Side-chain changes in a nanobody against a bacterial GIY-YIG nuclease family protein

The target is a bacterial GIY-YIG nuclease family protein: MKITWKRCFTYKDACDYTGVIYLHEWDEKPFYWGKAHNSFFGGHQRKHNTNKMSGRYNSGYSHWIEGCLRHGASLYIGELDTEALNSINEVENYLMSTYASEMNKKKSIFKELNLLHEGEIPKSIIRYIN

The starting binder is this nanobody, numbered sequentially along its chain: QVQLVETGGGSVQAGDSLTLSCAASERIRNALVLGWYRQVPGKEREPVAALFVKFGITNYADSVEGRFTISRDNAKNTMYLRMSSLKPEDTAVYYCAALALTSSNKLALYWGQGTQVTVSS

Folding the sequences together gives this model.
Amino acid sequence: MKITWKRCFTYKDACDYTGVIYLHEWDEKPFYWGKAHNSFFGGHQRKHNTNKMSGRYNSGYSHWIEGCLRHGASLYIGELDTEALNSINEVENYLMSTYASEMNKKKSIFKELNLLHEGEIPKSIIRYIN
Amino acid sequence: QVQLVETGGGSVQAGDSLTLSCAASERIRNALVLGWYRQVPGKEREPVAALFVKFGITNYADSVEGRFTISRDNAKNTMYLRMSSLKPEDTAVYYCAALALTSSNKLALYWGQGTQVTVSS
């Protein structure tokens, strides 16, 4: 399984990706882990399913992300190879359980994975991979 | 689940002040972002004010900056939007919102039912 990381500096750098893991960092520590499986980043799928307004209703989500980035947070997206994408829920659970974040609850049960990290690996995890 | 209830809307004259309240069913200090949005019929909801709880920072839309103030009272589990120097262009349905964790360990944006503010010239 392989994950290829990209650092994002704006919401627009991330918003058109699907099949990705994402990490918000604060103070070089994991803050929040998420995924965008069959929807765009930032809960775009929830917008389509729960918001009766046009597709930019979750401008609150983009406003949140831009606000965090402006005030010293970092954002990374991780693109998955085919094997990892087919197991994206297990990949997310593995990452959030292995690299604890401030916001996510750690899963008590997760599958150990052999995950290869490439690209712009998040600063909060890079020392633990090597 | 976070439940949010807005109060304090109404009809006022241009130049008046009005304070909106938003009561939450969960502790607002545990939210990541607390905010106010507004919607004019036929348009998308737009952000008005946000309080980034973790960072202790507020942001405002350009059209309301200097006139509106977001605040909170953790003891009452309530956030506020103080609106001063109201203009007819501020006429809208105002929604409070919270970005908080669901029971499934995901961030979600929770909405109130909305309260009408009408500003007559």

All structures and binding outcomes here are computed predictions, not measurements.

1. Is binding enhanced by changing the binder's A to G at position 100, S to D at 103 and L to F at 107? In this CDR3 stretch, A100 and S103 have no steady partner, while L107 packs against target Y32 and makes a backbone hydrogen bond to it. No, predicted binding is diminished, and the start remains the running best. The variant cannot be placed reliably on the target, so no contacts explain the loss.

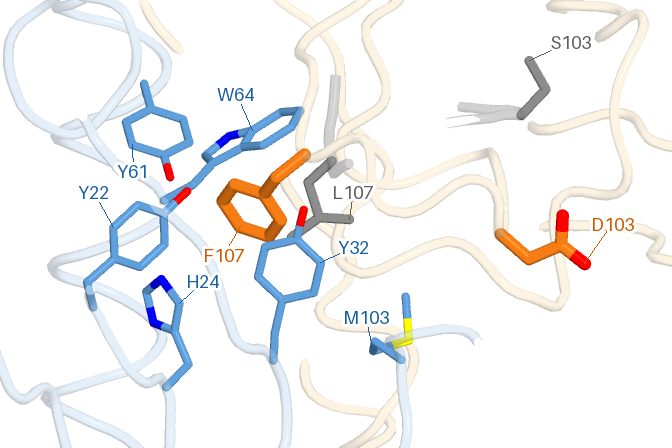
L to F at 107 and S to D at 103, with old side chains gray, new ones orange and target residues, including Y32, Y61 and W64, blue. Here and below, any dashes link polar atoms that lie close in one sampled model; the discussion ignores those that don't recur across predictions.

2. Does a variant with L to N at position 32, F to Y at 55 and L to F at 107 bind better or worse than the running best? The original residues lie against target F31, W26 and Y32, respectively. Far worse; predicted binding drops sharply. No dependable bound arrangement emerges. Putting polar N beside an aromatic ring may be costly, but the three effects cannot be separated.

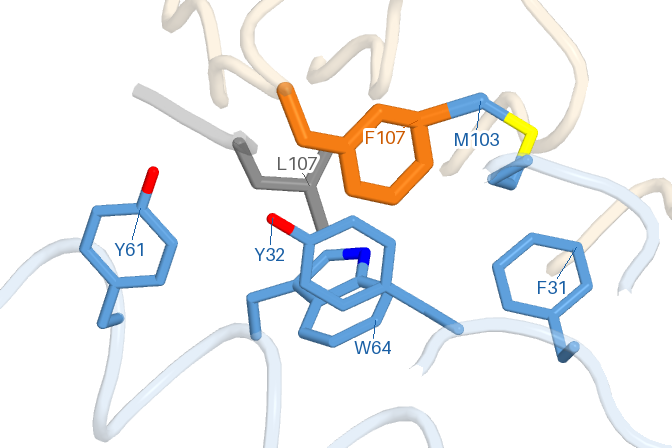
L to F at binder position 107, with target F31, Y32, Y61, W64 and M103.

3. What do K to N at position 106, L to Y at 107 and L to T at 109 do to the interaction? Binder K106 forms a salt bridge with target E92, near the target's like-charged K35, and the leucines touch target Y32 and G60. They loosen the predicted interaction. The binding geometry is uncertain, so the removal of a charge and two nonpolar side chains is only a possible cause.

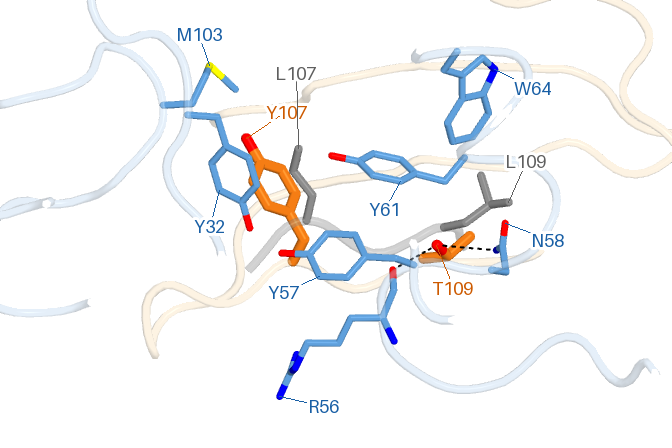
L to Y at 107 and L to T at 109, with target Y32, R56, Y57 and Y61.

4. Is binding enhanced by L to R at position 32, L to P at 99 and L to M at 107? These binder leucines cover target aromatics: L32 meets F31, L99 meets Y61 and W64, and L107 meets Y32. No, modelled binding is diminished. There is no trustworthy complex to inspect, though R could bring charge into a nonpolar patch and P could distort CDR3.

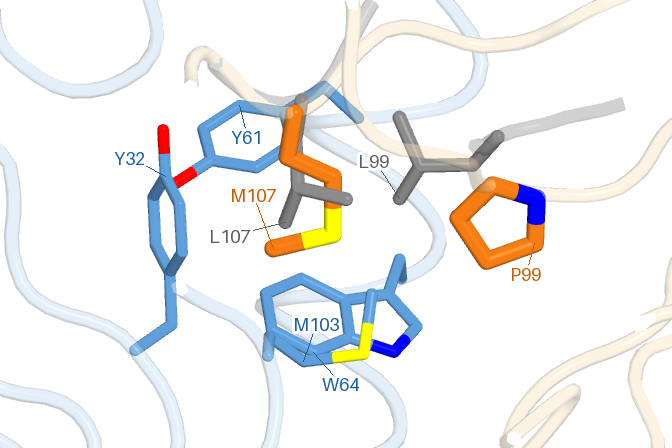
L to M at 107 and L to P at 99, with target Y32, Y61, W64 and M103.

5. Suppose you might order the variant with K to R at position 54 and F to R at 55: does it bind better or worse? In CDR2, K54 touches target F31 and pairs with target E102, while F55 rests on target W26. Better; predicted binding improves, and this becomes the running best. R54 keeps those contacts and adds target M103. R55 lies against target W26 and F31 and forms salt bridges with D27 and E102. Arginine probably suits this patch because it can lie along rings while reaching acidic groups.

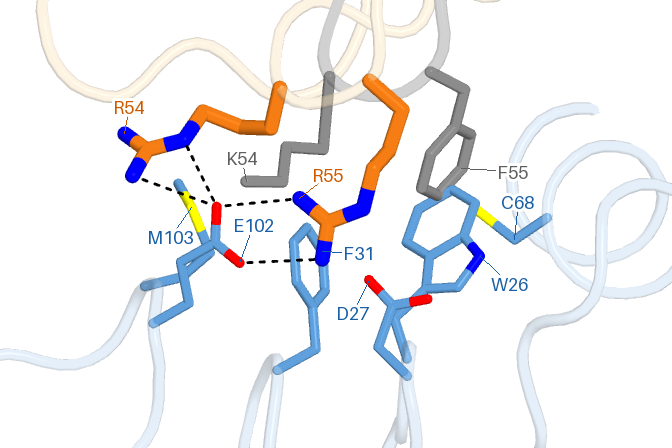
F to R at 55 and K to R at 54, with target W26, D27, F31, E102 and M103.

6. What happens to the interaction with L to Y at position 99, L to Y at 101 and N to A at 105? L99 contacts target Y61 and W64, and L101 contacts target Y32 and M103. Binder N105 sits against target N104 and K105, with backbone-mediated hydrogen bonds to Y32 and K105. The predicted interaction loosens greatly, and the binder's placement becomes uncertain. The tyrosines may be too bulky, and alanine offers no side-chain hydrogen bond.

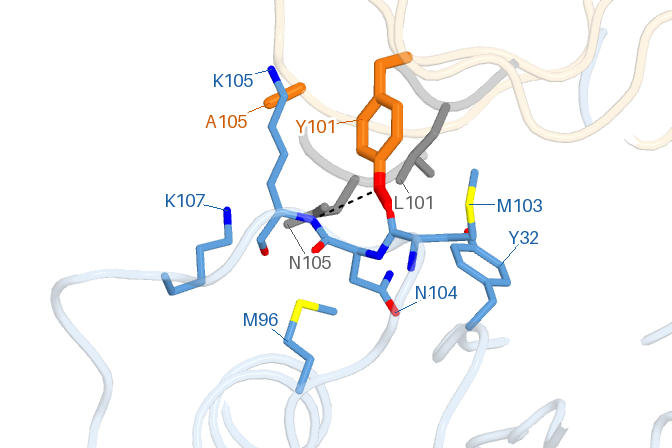
L to Y at 101 and N to A at 105, with target Y32, M103, N104 and K105.

7. Is binding enhanced by N to E at position 105 and A to E at 108? Binder N105 hydrogen-bonds to target Y32 and K105, while A108 only grazes target Y57. No, computed binding is diminished. E105 trades those hydrogen bonds for a salt bridge with target K105, and E108 finds no lasting partner. The charge pair may be a poor substitute for the amide's fit.

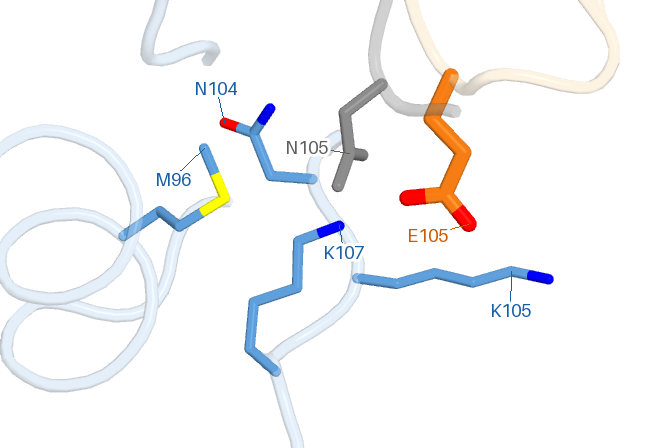
N to E at binder position 105, with target M96, N104, K105 and K107.

8. If you order the variant with A to I at position 31, should it bind the target better or worse than the running best? Binder A31, in CDR1, just brushes target M103. Worse; predicted binding drops. I31 is just as marginal a neighbour of target M103, so the contacts do not explain the decline.

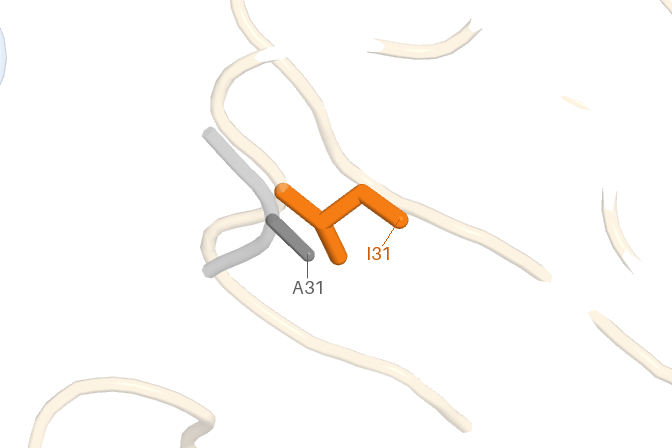
A to I at binder position 31, with no target residue close enough to draw.

9. What do R to F at position 55 and A to L at 108 do to the interaction? R55 touches target W26 and F31 and bridges to D27 and E102; A108 hardly reaches target Y57. They loosen the modelled interaction. F55 keeps both ring contacts but has no salt bridges, while L108 meets target R56 and nearby CDR3 contacts shift. This suggests that charge at 55 matters, although the second change may contribute.

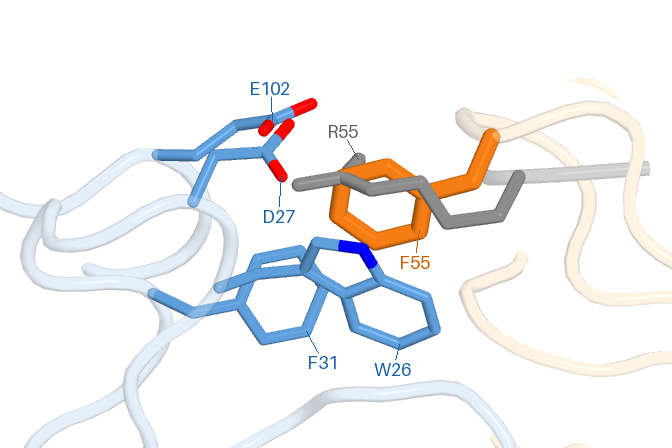
R to F at binder position 55, with target W26, D27, F31 and E102.

10. Is binding enhanced by F to I at position 52, R to H at 54 and N to D at 105? F52 covers target W64, G67 and C68; R54 engages target F31, E102 and M103; N105 holds target Y32, N104 and K105. No, predicted binding is diminished. I52 touches target W26 and C68, H54 loses the salt bridge to target E102, and D105 makes only a hydrogen bond to target N104. Weaker engagement at any of these sites could be responsible.

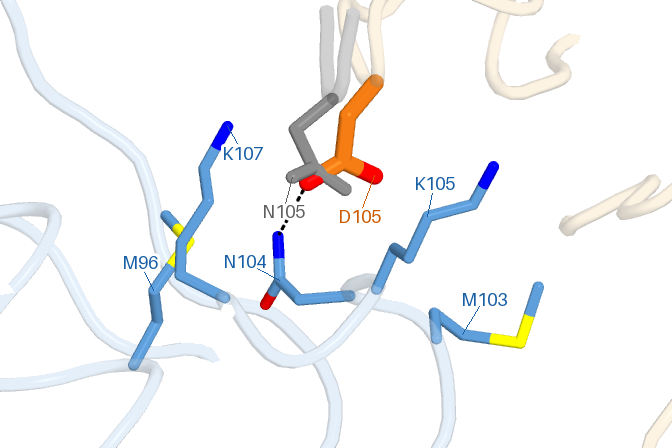
N to D at binder position 105, with target M96, M103, N104 and K105.

11. Would a variant with L to I at position 101 bind better or worse than the running best? Binder L101 sits against target Y32 and M103. Better; computed binding improves, and I101 is carried forward with R54 and R55. It keeps the same partners, while binder N105 gains packing against target M96 and a hydrogen bond to target N104. Branching closer to the backbone may settle CDR3 into a better fit.

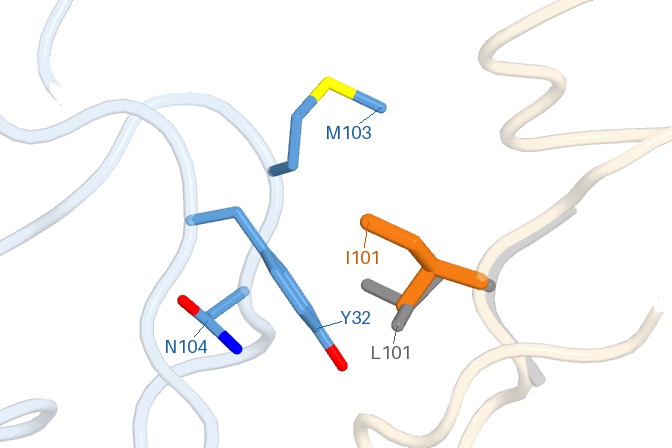
L to I at binder position 101, with target Y32, M103 and N104.

12. What does N to T at position 59 do to the interaction? Binder N59 skims target H63, G67, R70 and H71. Nothing notable; the predicted interaction holds, and the running best keeps N59. T59 retains only a faint contact with target H71, suggesting that the other light contacts contribute little here.

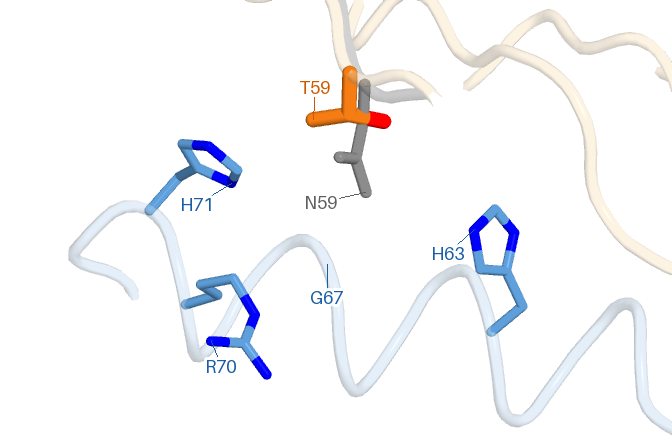
N to T at binder position 59, with target H63, G67, R70 and H71.

13. Is binding enhanced by R to K at position 55, L to V at 99 and L to F at 107? R55 pairs with target D27 and E102, both leucines touch target Y61 and W64, and L107 also meets target Y32. No, expected binding is diminished. K55 and F107 preserve their predecessors' contacts, but V99 has no stable contact with the target. Valine's shorter reach is a plausible cause, though it is not tested alone.

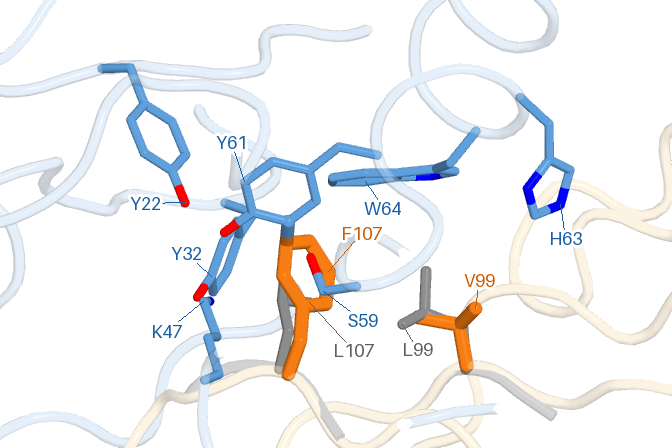
L to F at 107 and L to V at 99, with target Y32, Y61, H63 and W64.

14. Before ordering a variant with R to K at position 55 and L to H at 99, should you expect better or worse binding? R55 bridges to target D27 and E102, and L99 nestles against target Y61 and W64. Worse; predicted binding drops. K55 keeps the bridge to target E102 but not D27, and H99 only brushes target G60 and Y61. Lost nonpolar packing at 99 is again a likely contributor.

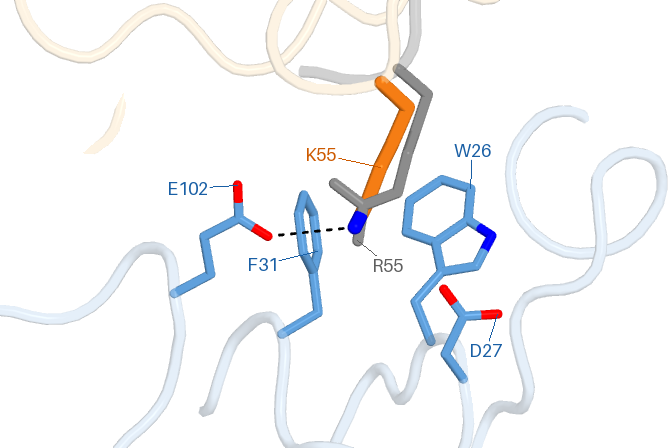
R to K at binder position 55, with target W26, D27, F31 and E102.

15. What do I to P at position 57 and T to I at 58 do to the interaction? Binder I57 leans on target H71, which T58 scarcely reaches. They loosen the computed interaction. Both contacts persist, but binder R54 loses its packing with target F31, as does binder N105 with target M96. The effect may be indirect, perhaps through a reshaped CDR2.

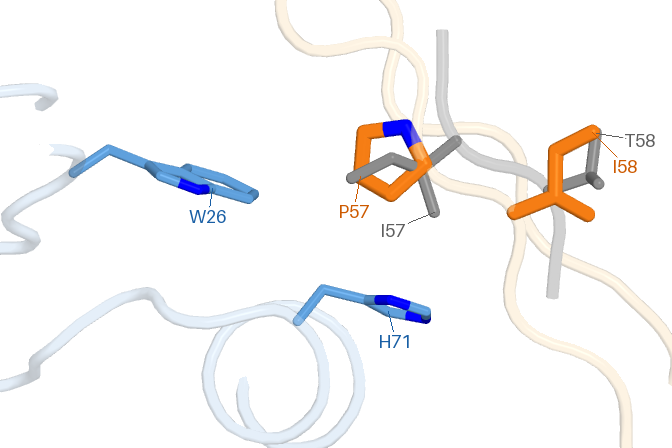
I to P at 57 and T to I at 58, with target W26 and H71.

16. Is binding enhanced by A to I at position 31, V to L at 33 and K to R at 106? V33 rests against target W64, while A31 and K106 at this stage only graze target M103 and Y32, respectively. Yes, predicted binding is enhanced, and all three changes enter the running best. I31 has no steady partner, L33 stays on target W64, and R106 forms a salt bridge with target E92 despite nearby target K35. Since I31 alone is unfavorable in variant 8, the gain probably comes from L33, R106 or both.

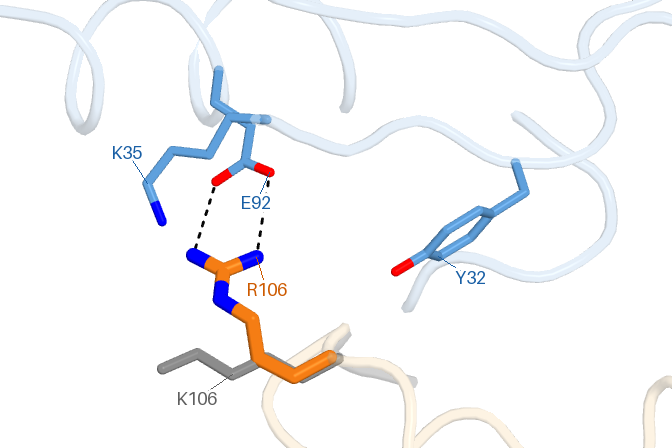
K to R at binder position 106, with target Y32, K35 and E92.

Variant 16 is the best design overall. It differs from the start by I31, L33, R54, R55, I101 and R106, has a confidently modelled interface, and is predicted to bind far better.

Its sequence is: QVQLVETGGGSVQAGDSLTLSCAASERIRNILLLGWYRQVPGKEREPVAALFVRRGITNYADSVEGRFTISRDNAKNTMYLRMSSLKPEDTAVYYCAALAITSSNRLALYWGQGTQVTVSS

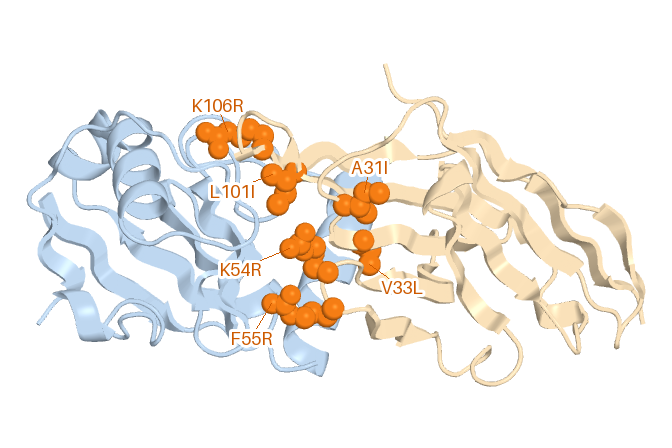
The whole final complex, with the target pale blue, the binder pale orange and the side chains that differ from the start as orange spheres.

Against this target, the predictions favor nonpolar side chains over the aromatic surface formed by its F31, Y32, Y61 and W64. The binder supplies L32, L33, F52, L99, I101 and L107. The clearest single preference is I over L at position 101. Leucine appears well matched at 99, where V and H both lose packing.

Around that surface, the predictions favor long, positive side chains facing target acids: R54 and R55 by target E102, with D27 a partner for R55 in some models, and R106 by target E92. They also favor a neutral amide at binder position 105, where N hydrogen-bonds to the target loop containing N104 and K105.

The predictions argue against acidic residues or alanine at binder position 105, proline at 57, giving up the positive charge at 54 or 55, and replacing the leucines at 32, 99 or 107. All of these cautions come from variants with several changes, so they mark likely risks without fixing the cost of any one substitution.